# Fitting a nanobody to a helix-turn-helix protein from Alicyclobacillus

A surface that mixes greasy side chains, charges and exposed backbone asks a binder to cover nonpolar atoms while still giving polar ones a partner. This site on an Alicyclobacillus helix-turn-helix protein presents that problem across helix, loop and strand. All structures and outcomes here are computational predictions, and none came from an assay.

Target: MKLSLNVPVVKQFMQKKGWNERDLARHMGISYTTVYRAMRGQRGVGGLFVKKLMCVVGGDLALDDVVIDVTLLPGGNEIQDKG

Starting nanobody: QVQLVESGGGLVQPGGSLRLSCAASGSISNNKGMGWYRQAPGKQRELVAHIVGRRLTNYADSVKGRFTISRDNAKNTVYLQMNSLKPEDTAVYYCNEGPADIKEAEKGGLSEYYSWGQGTQVTVSS

The two are predicted to dock like this:
């Protein structure tokens, strides 16, 4: 199982809060670069990232709102790593 | 492609309340939002309420404080509670799956590419 950030949903949360990506990183207590890459699909998200994000979003979003299991993408075939 | 069926409309006096339901026939995409739209005679279809995830909601200014959008994921159903209804709320109400981005969801009301159901008529008249 590989997880990536559900970017459209996280962006809407940020927009509701009036946050840019630096604000999100600050509230999560992680580097801006980590958020930057996750928001652009340049990295997957691990357990610590997800735990920190869930603390920030509170009750507005559930776990399955903020992450996507990339092995379940449409088409039925496993998604090959393309970088 | 999810199929959506609106219900709960009717005739109500000004100041009254109605609760609309939007039943989905399949899974709603978790990277999208759900919206209630309305179209009055001679007017363009407009987004009145939008929900992303559990409780990320947005409302048109004309309905803020009077309408509440909610969802029950166990029932695959989205609701619109409409209180303090006014004659200006008279319209056919539609639900649709659309973008999580509220600005893009607002544009969806003008799209010829959305699949719109029959809707449910709400009439507010004395």

Numbering runs sequentially along each chain rather than following an antibody scheme. Every swap is in the nanobody.

In the starting model, CDR1 residue N30 hydrogen-bonded to target N6 and D64. In CDR2, V52 lay against target V9 and Q12, residues 54 to 56 followed the target's 59–62 loop, and T57 bonded to target K16. In CDR3, A100 and I102 met target P8 and Q12.

## N31Y and G53L

This candidate was predicted to weaken binding greatly. N31 in CDR1 had only grazed target N6, P8 and V9, while G53 in CDR2 skimmed target D60, L61 and D65. With the bulkier residues, no reliable complex emerged. Crowding is plausible, especially where glycine had needed no room for a side chain.

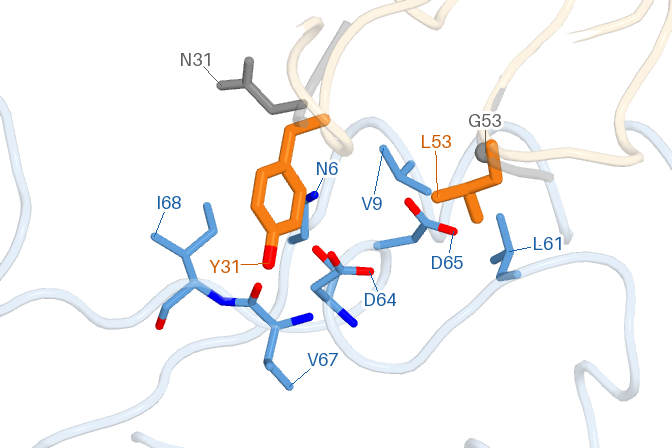
N31Y and G53L overlaid on the earlier pose near target N6, V9, L61 and D65, with old side chains gray, new ones orange and target residues blue. Each close-up shows one of several predicted models, with close polar atoms joined by dashes; a bond that most other predictions lack is treated as absent in the text.

## R55Y and T57I

These CDR2 swaps were computed to be highly unfavorable. R55 had bonded to the backbones of target G59 and D60, and T57's backbone to target K16. The variant could not be placed with confidence. Tyrosine may have been unable to reproduce arginine's long, flexible reach to G59.

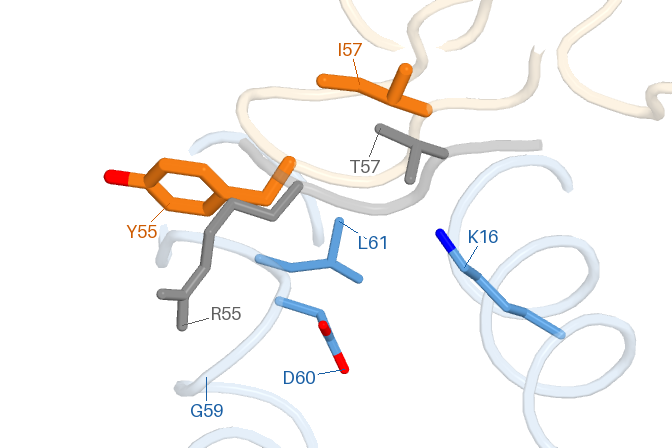
R55Y and T57I beside target K16, G59, D60 and L61.

## N30M and L56R

Predicted binding fell sharply with this pair, and the pose became uncertain. Methionine lacks the amide through which N30 had bonded to the backbone of target D64. Arginine put a charge where L56 had nestled among target Q12, F13, D60 and L61. Either could have been costly.

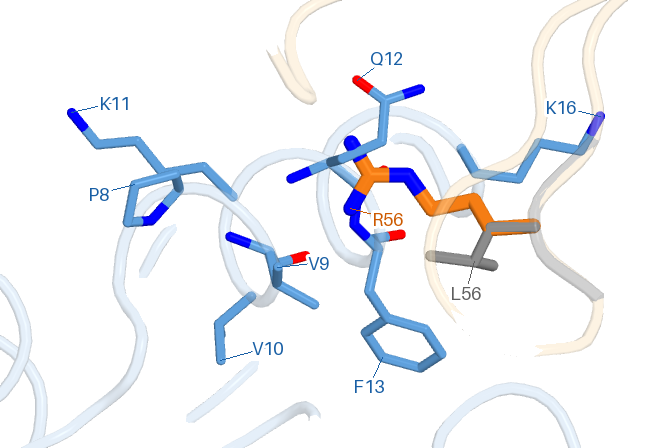
L56R overlaid on the earlier pose near target V9, Q12, F13 and K16.

## R55G and A100G

Introducing these glycines was predicted to weaken binding severely, leaving no dependable arrangement. They removed R55's side chain from target G59 and A100's methyl group from target P8. Glycine also loosens a backbone, which may have made the loops harder to hold in place.

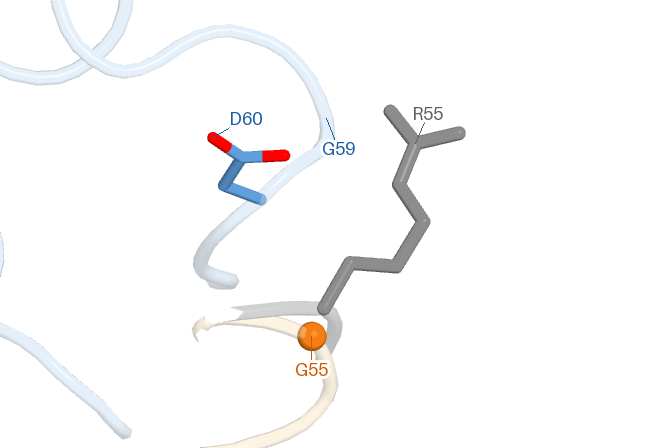
R55G beside target G59 and D60.

## R54K and I102E

Together, these swaps were predicted to strengthen binding. R54 had touched target A62 and shared a backbone bond with target D60, whereas K54 lay against target L61 and bonded through its backbone to target D65. E102 kept isoleucine's backbone bond to target Q12 but lost its packing there. The reseated CDR2 may have helped, though neither swap was tested alone. Both were carried forward in the best design so far.

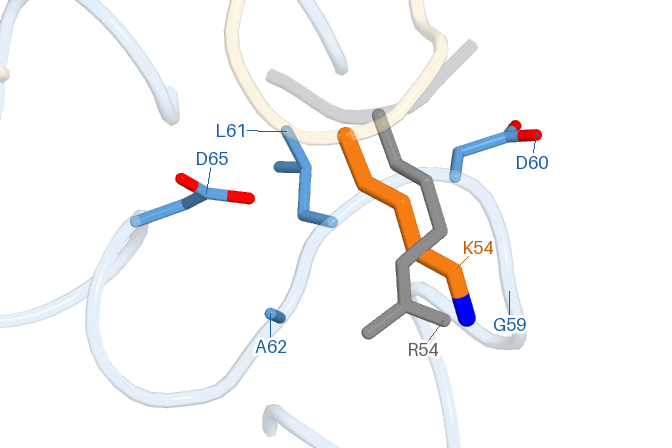
R54K beside target D60, L61, A62 and D65.

## N31A and D101G

This pair was computed to be unfavorable. A31 brushed target N6, P8 and V9 just as asparagine had. In CDR3, G101 kept aspartate's faint contact with target Q12 but not with Q15, and R55 stopped resting against target G59. Such small shifts did not clearly explain the decline.

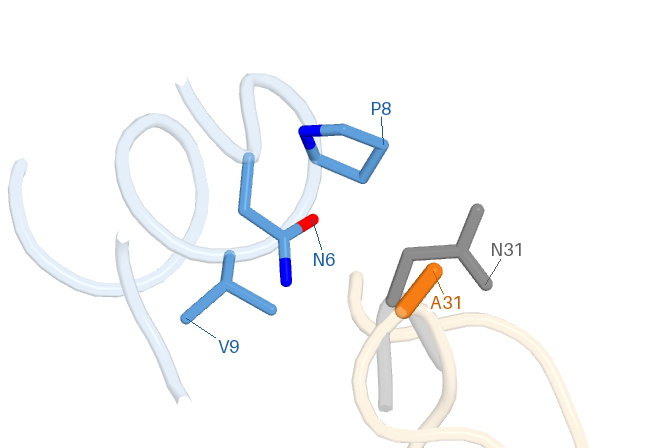
N31A beside target N6, P8 and V9.

## K54M and A100V

A large loss of binding was predicted for this candidate. M54 gave up lysine's contacts with target L61 and D65, only grazing D60 and D65. V100 extended alanine's contact with target P8 and V9 to Q12, while E102 lost its bond to Q12, perhaps displaced by the larger neighbor. A new bond from binder N58 to target K16 did not compensate.

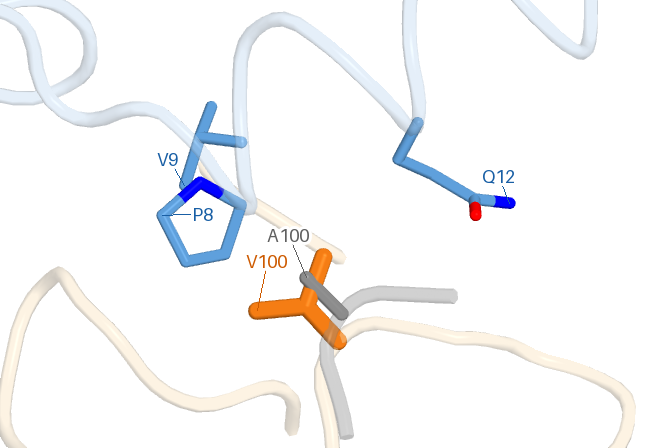
A100V beside target P8, V9 and Q12.

## R55L and L56Y

These neighboring swaps were computed to be strongly unfavorable, with no trustworthy pose. Leucine could not supply R55's side-chain bond to target G59. Tyrosine brought a broad ring into the space L56 had filled among target Q12, F13, K16, D60 and L61, possibly overfilling it.

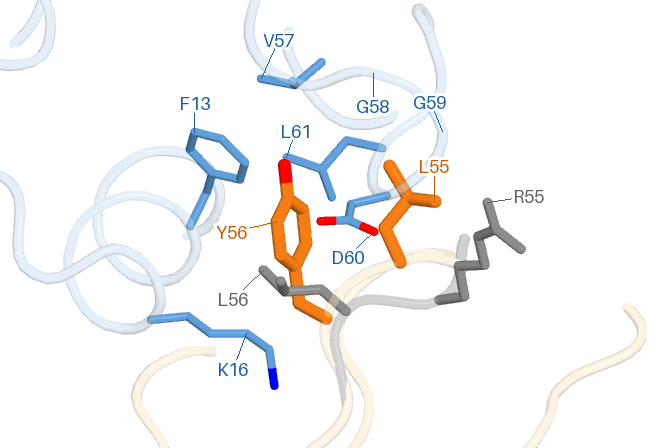
R55L and L56Y overlaid on the earlier pose near target F13, K16, G59, D60 and L61.

## L56Y and E102K

This combination was also predicted to weaken binding greatly, and its placement was unresolved. R55 was intact this time, adding to suspicion of tyrosine at 56. However, E102K reversed the charge of a residue bonded to target Q12, on a helix that carries K16, so repulsion could have contributed.

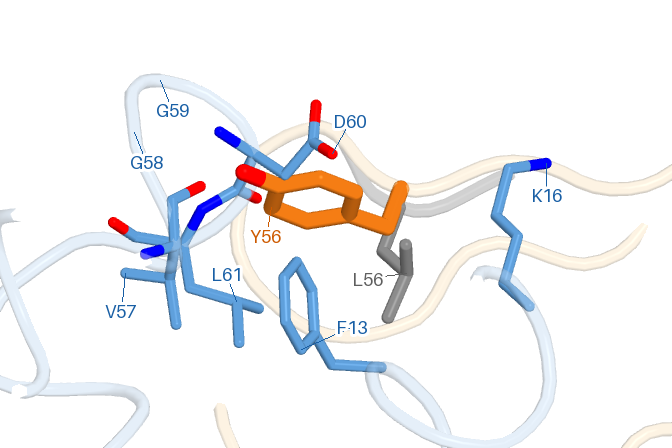
L56Y overlaid on the earlier pose near target F13, K16, D60 and L61.

## L56K and A100R

The computed effect of these positive charges was very unfavorable, and no credible complex formed. L56 had touched target F13 and L61, and A100 target P8 and V9. Burying charge against such nonpolar groups strips away water without offering a replacement partner, a likely cost here.

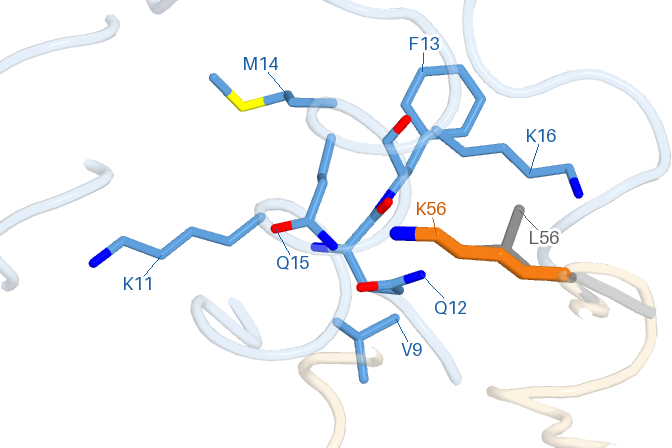
L56K overlaid on the earlier pose near target V9, Q12, F13 and K16.

## R55F and L56F

Two phenylalanines were predicted to weaken binding drastically, leaving the pose in doubt. F55 had no side-chain donor for target G59. F56 preserved leucine's greasiness but offered target F13 and L61 a flat ring, hinting that shape might matter as well.

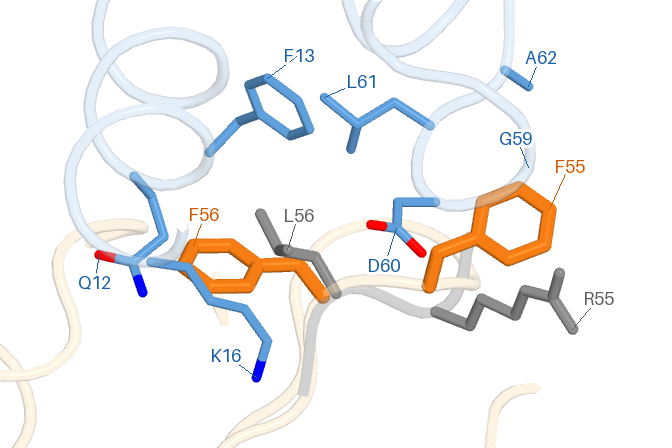
R55F and L56F overlaid on the earlier pose near target F13, G59, D60 and L61.

## N31D and N58S

This candidate was computed to be favorable. D31 stayed in light contact with target N6, P8 and V9. In CDR2, N58 had merely grazed target Q12 and K16, but S58 hydrogen-bonded to K16. Serine's short hydroxyl may have been well placed for the lysine, although D31 could have shared the credit. This became the best design so far.

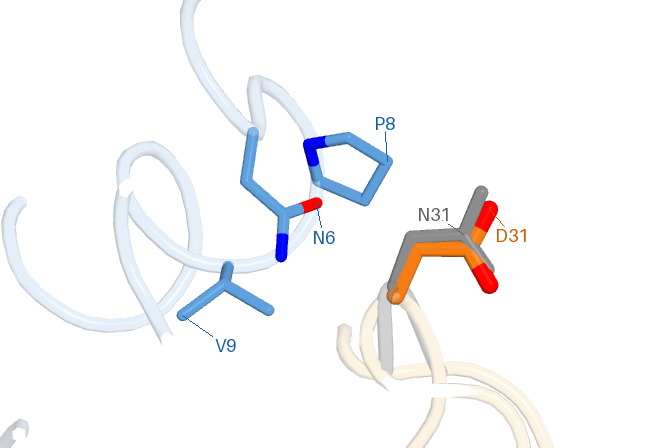
N31D beside target N6, P8 and V9.

## L56T and S58L

With these swaps, predicted binding dropped steeply and no pose was convincing. Threonine, shorter and more polar than leucine, probably covered target F13 and L61 poorly. Leucine at 58 removed the hydroxyl that had bonded to target K16.

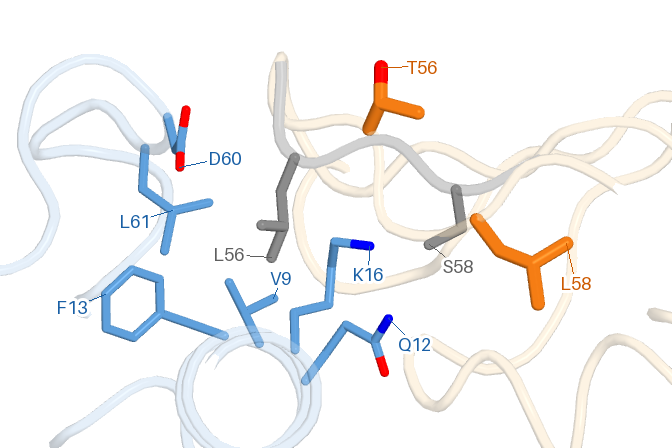
L56T and S58L overlaid on the earlier pose near target Q12, F13, K16 and L61.

## D31N and E102I

Restoring these starting residues was computed to be highly unfavorable. N31 added a faint touch on target I68. I102 kept the backbone bond to target Q12 but traded the side-chain bond that E102 had by then formed for packing. Elsewhere, V52 gained contact with target Q12, while K54 left target L61 and S58 lost target K16. K54 and S58 therefore seemed to depend on at least one of the acidic residues.

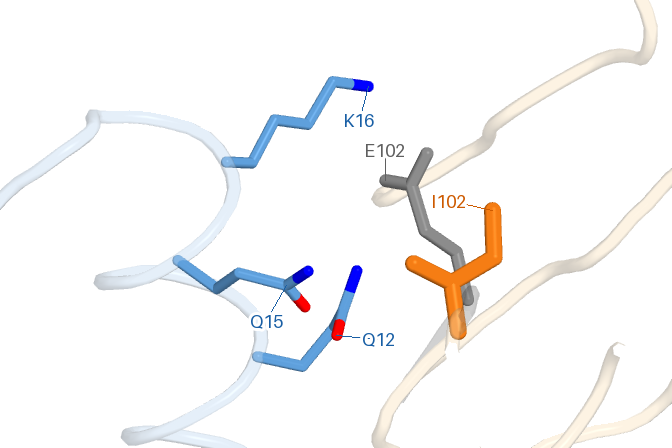
E102I beside target Q12, Q15 and K16.

## D31R and D101S

These swaps were predicted to strengthen binding. Where D31 had only brushed target N6, P8 and V9, R31 lay against target I68, plausibly using the nonpolar stem of its long side chain. S101 still grazed target Q12 but no longer Q15. Their contributions could not be separated, and both entered the best design so far.

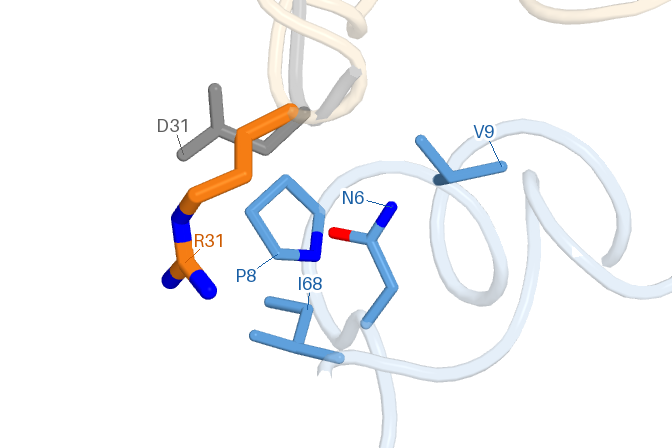
D31R beside target N6, P8, V9 and I68.

## R55K and G108L

Binding was predicted to weaken greatly, and the variant had no well-defined pose. Lysine kept R55's charge but lacked its reach and its broad guanidinium group, which may have been needed for target G59. G108 had made no lasting target contact, though leucine there could have reshaped CDR3.

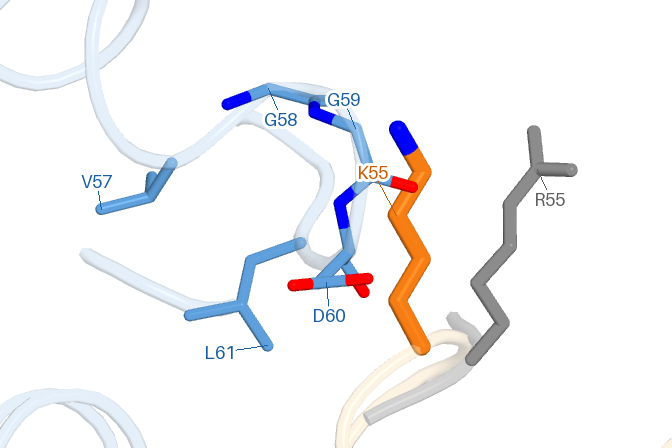
R55K overlaid on the earlier pose near target G59, D60 and L61.

## A100W and S111G

This CDR3 pair was computed to be strongly unfavorable, with the complex left uncertain. Tryptophan probably overfilled the space alanine had occupied against target P8 and V9. S111 had no persistent target contact, so any effect of glycine was likely indirect.

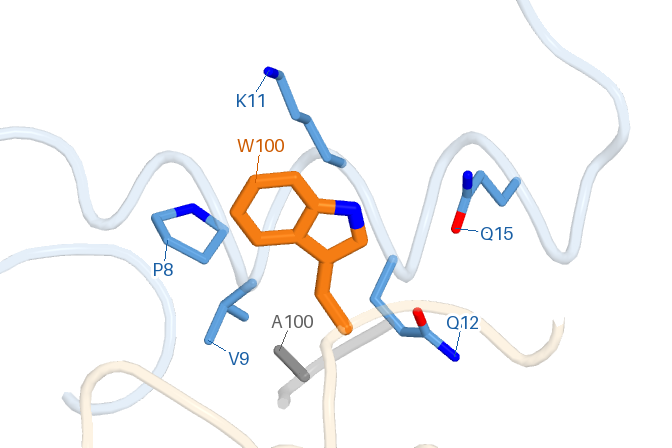
A100W near target P8, V9, Q12 and Q15.

## The resulting design

The best design overall carried N31R, R54K, N58S, D101S and I102E. It was predicted to bind far more strongly than the start, with moderate confidence in its modelled interface.

Final nanobody: QVQLVESGGGLVQPGGSLRLSCAASGSISNRKGMGWYRQAPGKQRELVAHIVGKRLTSYADSVKGRFTISRDNAKNTVYLQMNSLKPEDTAVYYCNEGPASEKEAEKGGLSEYYSWGQGTQVTVSS

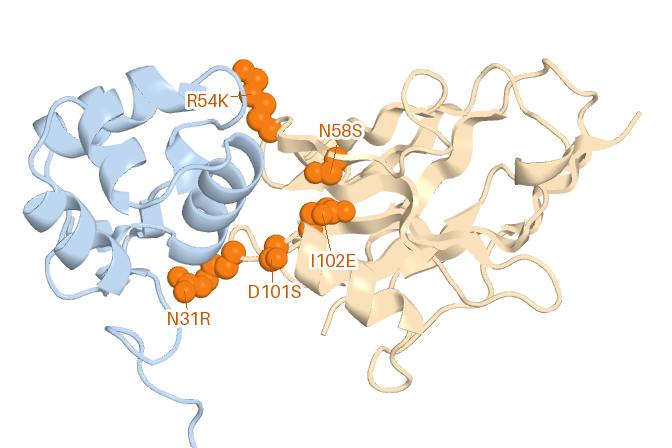
The final complex, with the target pale blue, the nanobody pale orange and side chains that differ from the start as orange spheres.

## What this target wants

The predictions favor a CDR2 that combines backbone hydrogen bonds with closely fitted side chains. They support arginine at 55 for target G59 and D60, and leucine at 56 against target F13 and L61. Around these, V52 covered target V9, K54 met target L61, A62 and D65, and both T57's backbone and S58's small hydroxyl bonded to target K16.

In CDR1, the models favor keeping N30's amide for target D64 and a long side chain at 31 that reaches target I68. In CDR3, they favor alanine's methyl at 100 against target P8 and V9, with glutamate at 102 by target Q12 and K103 against target Q15.

The changes to avoid are replacing R55, even with lysine, putting rings, charges or a short polar residue at 56, and enlarging or shrinking A100. Because every candidate paired two swaps, these preferences remain inferences, best supported where several different replacements were all predicted to weaken binding.